# Reading a nanobody interface on Yersinia acyl carrier protein

The surface this nanobody covers on Yersinia acyl carrier protein is largely helical, with acidic side chains beside hydrophobic ones and loops at the edges. Every structure and change in binding described here comes from computation, not experiment.

Target: MSVTDRSDNILYVDILQWLQKNLVMITNCPLSKINPDARLILDLHIDSLEILELVIEVEKKTAKPLADDVWLQWNTINDIVEYIMLTKVTE

Starting nanobody: QVQLQESGGGLVQAGGSLKLSCTASGLEFRLYTMGWFRQIARKKREFVASIRRFGGRTNYLDSVKGRFIISRDDAKNTLYLQMNSLKPEDTAVYYCAATLKIGDGIREEDYDYWGQGTQVTVSS

This is the structural model for those sequences.
């Protein structure tokens, strides 16, 4: 496993943990359900207000505006983690 | 300039194996979801397999599950497709593709960069 792979893994876990904490607060969903493969709507039942609150928190985390065509395509927790990772590693 | 170059195609008998490679240049490979697509004689290209950036989550066309293994080596900027238990219906031109879009990488229209393709021919 290369140095870049280890750095990406550390960042992935850090972002996942951040996202889990925020989603527990936004949705009252138990932490145990917020897994990388969990689907936002089908598994976590996130509603439109909760999605918009999540978008605001992600915008704060990345310090970048989040275009509607980006977040509307998110299906799973992993999709959001990948988005945030991409913003961090391309700065 | 982004370039994707496939290699490893050829003629093989049914039941045999081939390993395809796709070498990428002009992009930061580790940031891309990578996919393999194939075009069977004059048909629209169909999804074969994908491997996501960061953590390497994979998806497969149902008919190749258990026979094909997609993998990536980010240090070498190279995508692989190990094809086992090949059947004549696997005969196609195989294309490597890359996307920055978030998702499972199964839709052809999400891919921005494409290789020129490598022919795989499986004889009975």
């Amino acid at each position: 496993m290369s140095v870049t792979d280890r750095s990406d893994n550390i960042l992935y876990v850090d972002i996942l943990q951040w996202l889990q904490k925020n989603l527990v607060m936004i949705t009252n969903c138990p932490l145990s359900k917020i897994n990388p493969d969990a689907r936002l709507i089908l598994d976590l039942h996130i509603d439109s207000l909760e999605i918009l609150e999540l978008v605001i928190e992600v915008e704060k985390k990345t310090a970048k505006p989040l275009a509607d065509d980006v977040w509307l395509q998110w299906n799973t927790i992993n999709d959001i983690v990948e988005y945030i990772m991409l913003t961090k590693v391309t700065e | 300039q982004v370039q994707l170059q496939e290699s490893g195609g050829g003629l093989v008998q049914a039941g045999g194996s081939l390993k395809l490679s796709c070498t990428a240049s002009g992009l930061e490979f580790r940031l891309y979801t990578m996919g393999w697509f194939r075009q069977i004689a004059r048909k629209k290209r169909e999804f074969v397999a994908s491997i996501r950036r960061f953590g390497g989550r994979t998806n497969y066309l149902d008919s190749v599950k258990g026979r094909f293994i997609i993998s990536r080596d980010d240090a070498k900027n190279t995508l692989y497709l190990q094809m086992n238990s090949l059947k004549p219906e696997d005969t196609a031109v195989y294309y490597c593709a890359a996307t920055l879009k978030i998702g499972d990488g199964i839709r052809e229209e999400d891919y921005d960069y494409w290789g020129q393709g490598t022919q795989v021919t499986v004889s009975s």

Residues are numbered sequentially along each chain, not by an antibody scheme. All mutations are in the nanobody, and each mutant is compared with the parent, the best design so far.

## The loops over the target's helices

The first mutant is L31V+R52Y+G103I. In CDR1, L31 rests on target L86 and V89; in CDR2, R52 forms salt bridges with target D79 and E82; in CDR3, G103 grazes D79. The combination is predicted to be very damaging and yields no reliable bound structure. Losing the salt bridges may matter, but the three mutations cannot be separated.

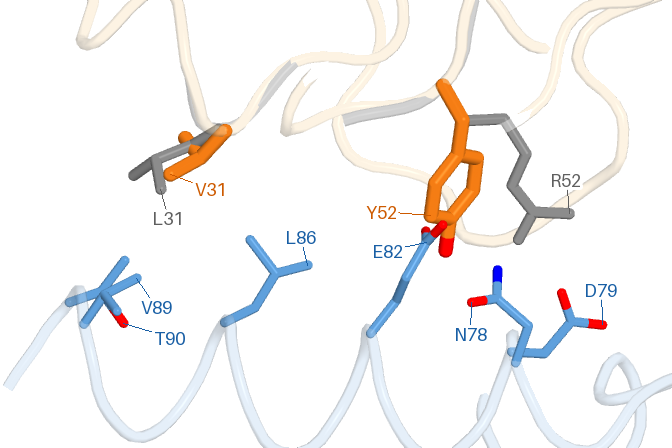
R52Y and L31V, overlaid on the parent's pose near target D79, E82, L86 and V89, with old side chains gray, new ones orange and target residues blue. The close-ups each come from a single predicted structure, whose polar contacts are dashed; the text follows the consensus of the predictions, so the two can differ.

L31E alone changes the leucine lying against target L86 and V89. It comes out far behind in the prediction, again without a dependable pose. A carboxylate is probably costly to bury against hydrocarbon, especially on an already acidic surface.

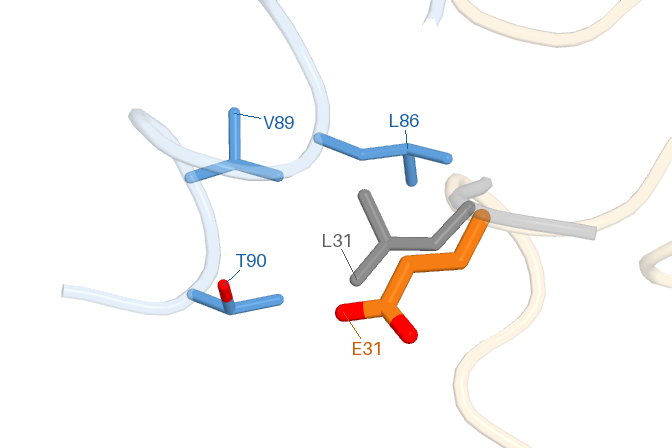
L31E with target L86, V89 and T90.

L100V shortens a CDR3 residue that only brushes target L86. The change is predicted to be tolerated. Valine makes no lasting contact, suggesting the original touch contributes little, and the parent stays.

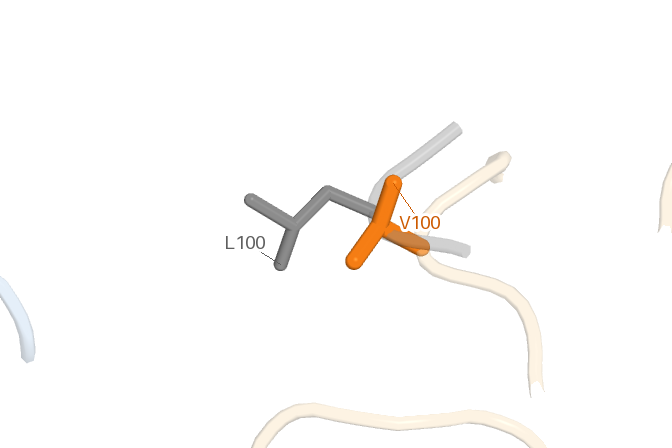
L100V, with no target residue close enough to draw.

I102M replaces the CDR3 isoleucine that sits against target D79, E82 and Y83. The modelled interaction gets weaker. Methionine reaches the same three residues and nanobody R30 picks up target V89, but nanobody F54 loses target D8, and nanobody R57 loses a hydrogen bond to target N78. The different shape may shift how the whole nanobody sits.

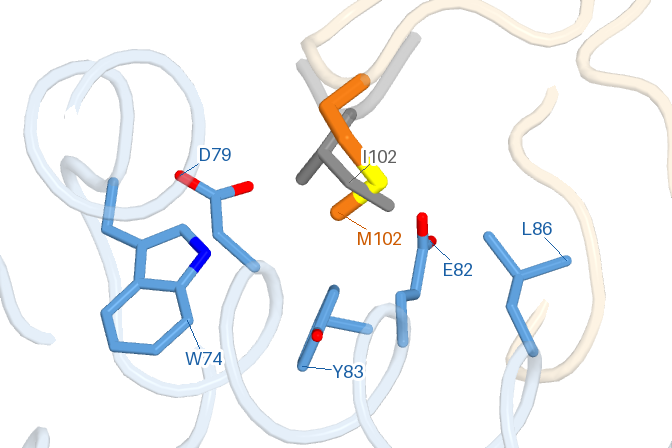
I102M with target D79, E82, Y83 and L86.

## The CDR2 edge and the CDR1 side

R57F exchanges a CDR2 arginine that lies on target P36 and N78, hydrogen-bonds to N78 and forms a salt bridge with target D37. It is predicted to strengthen binding and becomes the parent. Phenylalanine gives up both polar bonds, keeps P36 and N78, and adds target Y12. A ring against proline and tyrosine may be worth more than a salt bridge that competes with water.

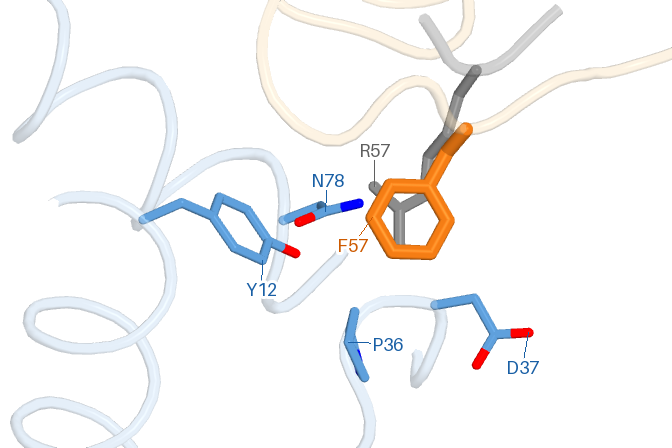
R57F with target Y12, P36, D37 and N78.

Y32F removes the hydroxyl from a CDR1 residue with no stable hold on the target. Predicted binding is essentially unchanged. Phenylalanine makes no steady contact either, and the mutation is not kept.

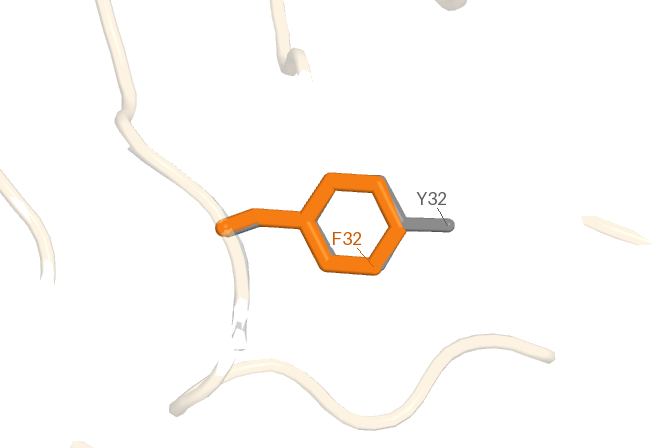
Y32F, with no target residue within drawing distance.

Next is L31I+R52I+R53K. In this parent, L31 touches target L86, R52 lies on target N78 and pairs with D79 and E82, and its neighbor R53 pairs with E82 while leaning on L86. The trio is expected to hurt badly. I31 retains L86, but I52 merely rests on E82, and K53 keeps its salt bridge without the packing. Nanobody F57 also loses target Y12, while I102 gains E82. Poorer charge pairing is a plausible cause, though no mutation is isolated.

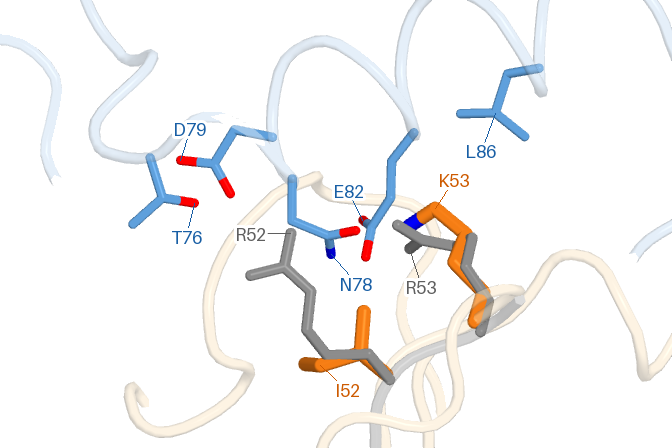
R52I and R53K with target N78, D79, E82 and L86.

R30Q neutralizes the CDR1 arginine that touches target T4 and forms a salt bridge with target D8. The mutant comes out behind in the prediction. Glutamine holds on to neither, although nanobody I102 adds target E82. This spot seems to need arginine's charge, its reach or both.

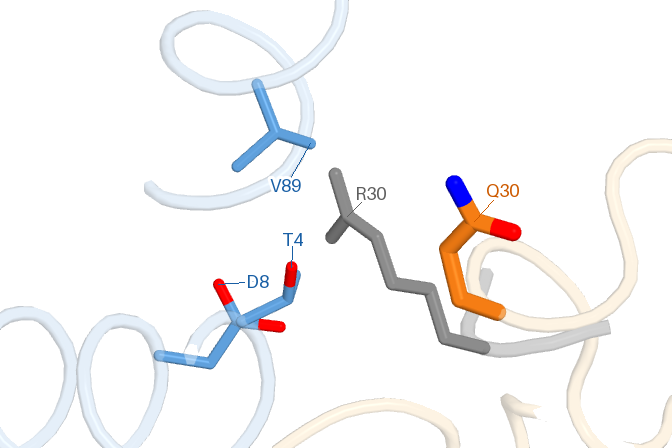
R30Q with target T4, D8 and V89.

L31M puts an unbranched chain where leucine meets target L86. It is predicted to weaken binding. Methionine touches both L86 and V89, so lost contact is not the explanation. Its flexibility may carry a cost, and nanobody D104 now sits near the like charge of target D79.

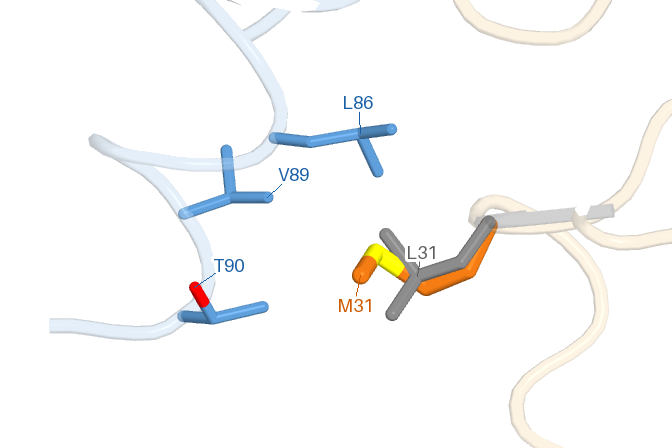
L31M with target L86, V89 and T90.

## CDR3 and the surrounding loops

G103L adds a side chain where glycine skims target D79. The prediction puts it level with the parent, which is retained. Leucine finds no consistent partner, so the extra bulk apparently buys nothing.

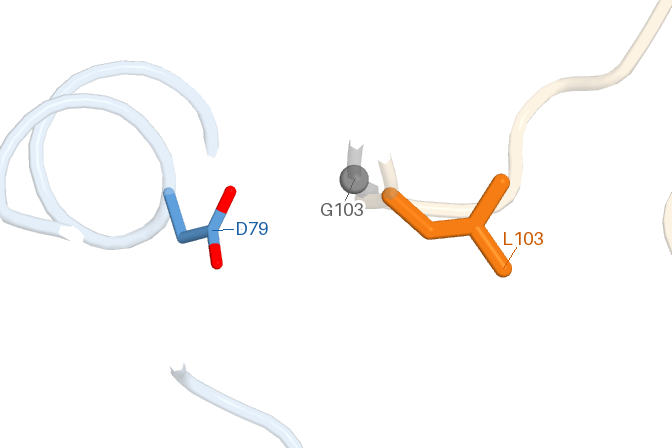
G103L with target D79.

I102L moves the branch point of a side chain now touching target D79, Y83 and L86. The modelled interaction gets much weaker. Leucine loses all three and touches only target E82. The two amino acids are isomers, which suggests that shape matters here beyond hydrophobicity.

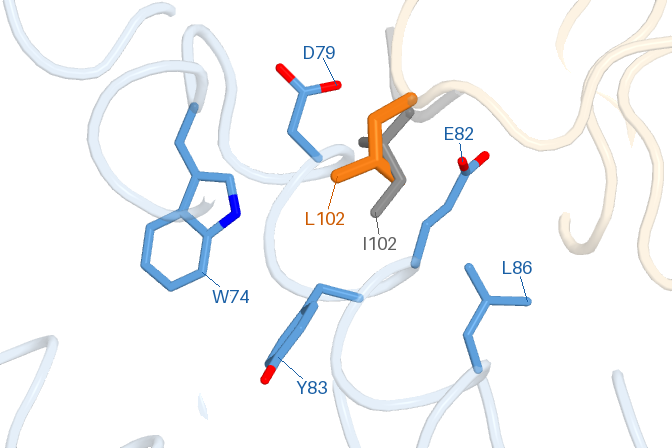
I102L with target D79, E82, Y83 and L86.

G55Y+R107P+D110E alters one CDR2 and two CDR3 positions, none in steady contact with the target. The set is predicted to be advantageous, and all three mutations are carried forward. Y55 settles on target Y12 and P36, nanobody F57 trades Y12 for target D37, and nanobody I102 gains target E82. P107 and E110 stay off the target. The new ring is a tempting explanation, but proline could also stiffen CDR3, and the credit cannot be assigned.

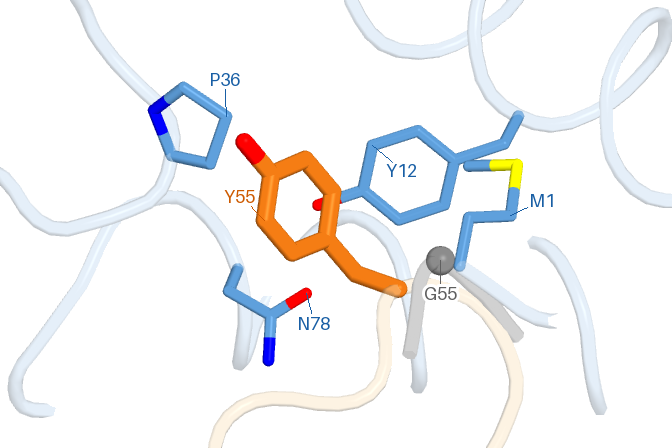
G55Y with target M1, Y12, P36 and N78.

## The hydrophobic and charged contacts

L31F+F57T+I102N involves all three loops. L31 meets target L86 and V89, F57 covers target P36, D37 and N78, and I102 spans target D79, E82, Y83 and L86. This mutant falls far behind in the prediction, with no trustworthy pose. Two hydrophobic contacts turn polar while a third grows bulkier, and any of these changes could contribute.

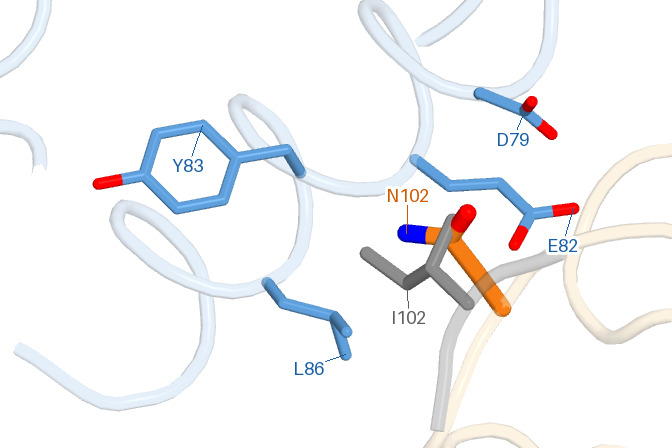
I102N, overlaid on the parent's pose, with target D79, E82, Y83 and L86.

R30Y+L31W+R52G replaces the arginine paired with target D8, the leucine on target L86 and V89, and the arginine paired with target D79 and E82. Together they are predicted to weaken binding sharply, and no convincing complex emerges. Missing salt bridges and crowding by tryptophan are both possible causes.

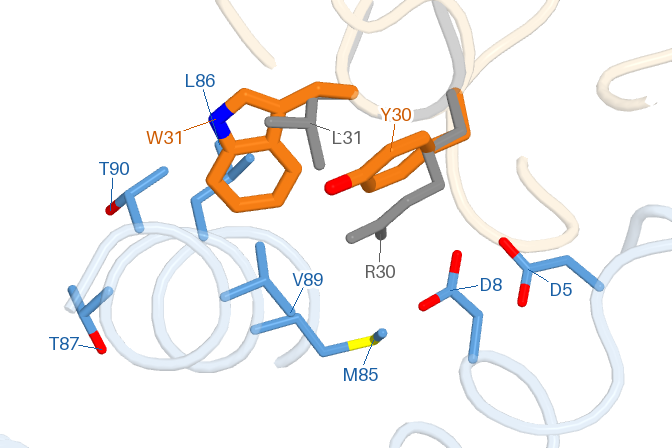
L31W and R30Y, overlaid on the parent's pose, with target D5, D8, L86 and V89.

## The N-terminal flank and the Y83 patch

E28T removes a negative charge from a CDR1 position with no regular target contact. It is expected to help and joins the parent. Threonine makes no steady contact itself, but nanobody R30 gains target D5, while framework residues S71 and D74 gain target M1 and T4, respectively. Less repulsion from the acidic target may let its N-terminus come closer, though the contacts do not establish that.

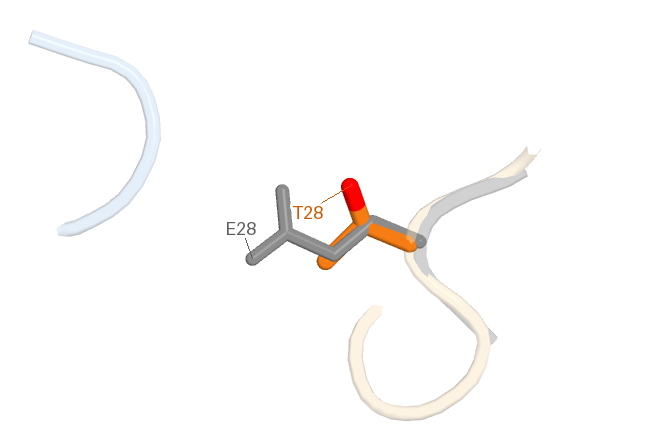
E28T, with no target residue near enough to show.

I102L is tried in this new parent, where isoleucine touches target D79, E82, Y83 and L86. It is predicted to be damaging, though less severely than before. Leucine keeps only Y83 and L86, while nanobody F54 loses target Y12 and S71 loses target M1. As with methionine, a different shape here seems to disturb distant contacts.

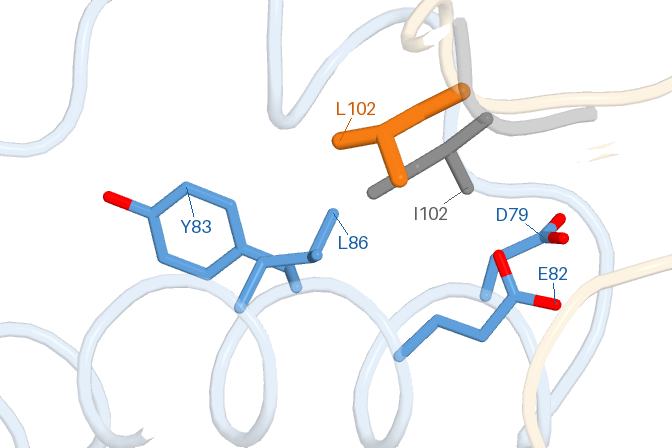
I102L with target D79, E82, Y83 and L86.

## What the target wants

The best design carries E28T+G55Y+R57F+R107P+D110E. It comes out far ahead of the starting nanobody in the prediction, with a confidently modelled interface.

Final nanobody: QVQLQESGGGLVQAGGSLKLSCTASGLTFRLYTMGWFRQIARKKREFVASIRRFYGFTNYLDSVKGRFIISRDDAKNTLYLQMNSLKPEDTAVYYCAATLKIGDGIPEEEYDYWGQGTQVTVSS

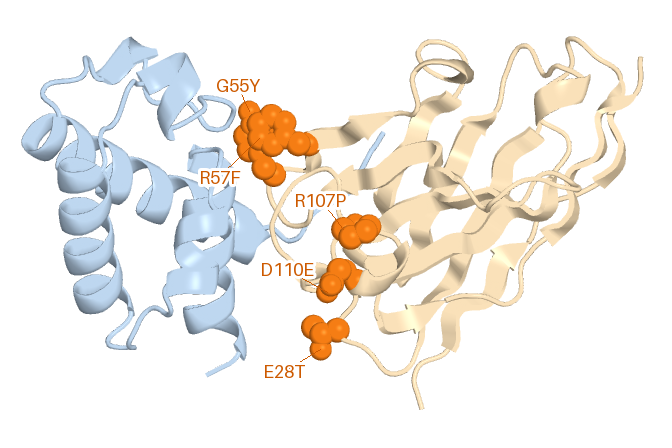
The whole final complex, with the target pale blue, the nanobody pale orange and side chains that differ from the start as orange spheres.

The predictions favor positive charges facing the target's acids: nanobody R30 at D8, R52 at D79 and E82, and R53 at E82. Only R30 is tested alone, so the case for the other two is less direct.

They also favor specific hydrophobic shapes, with leucine at nanobody position 31 against target L86 and V89, and isoleucine at 102 against target Y83 and its neighbors. Aromatic rings suit CDR2. F57 covers target P36 and N78, Y55 lies on Y12 and P36, and F54, never mutated, spans D8, Y12, E82, M85 and L86. At the edge, nanobody framework residues 71 to 74 meet the target's N-terminus, partly through backbone hydrogen bonds.

The modelled results argue against an acid at nanobody position 28 or 31, against removing the arginines at 30, 52 and 53, and against treating leucine, isoleucine and methionine as interchangeable at 31 and 102. The single changes tried at 32, 100 and 103 make little predicted difference.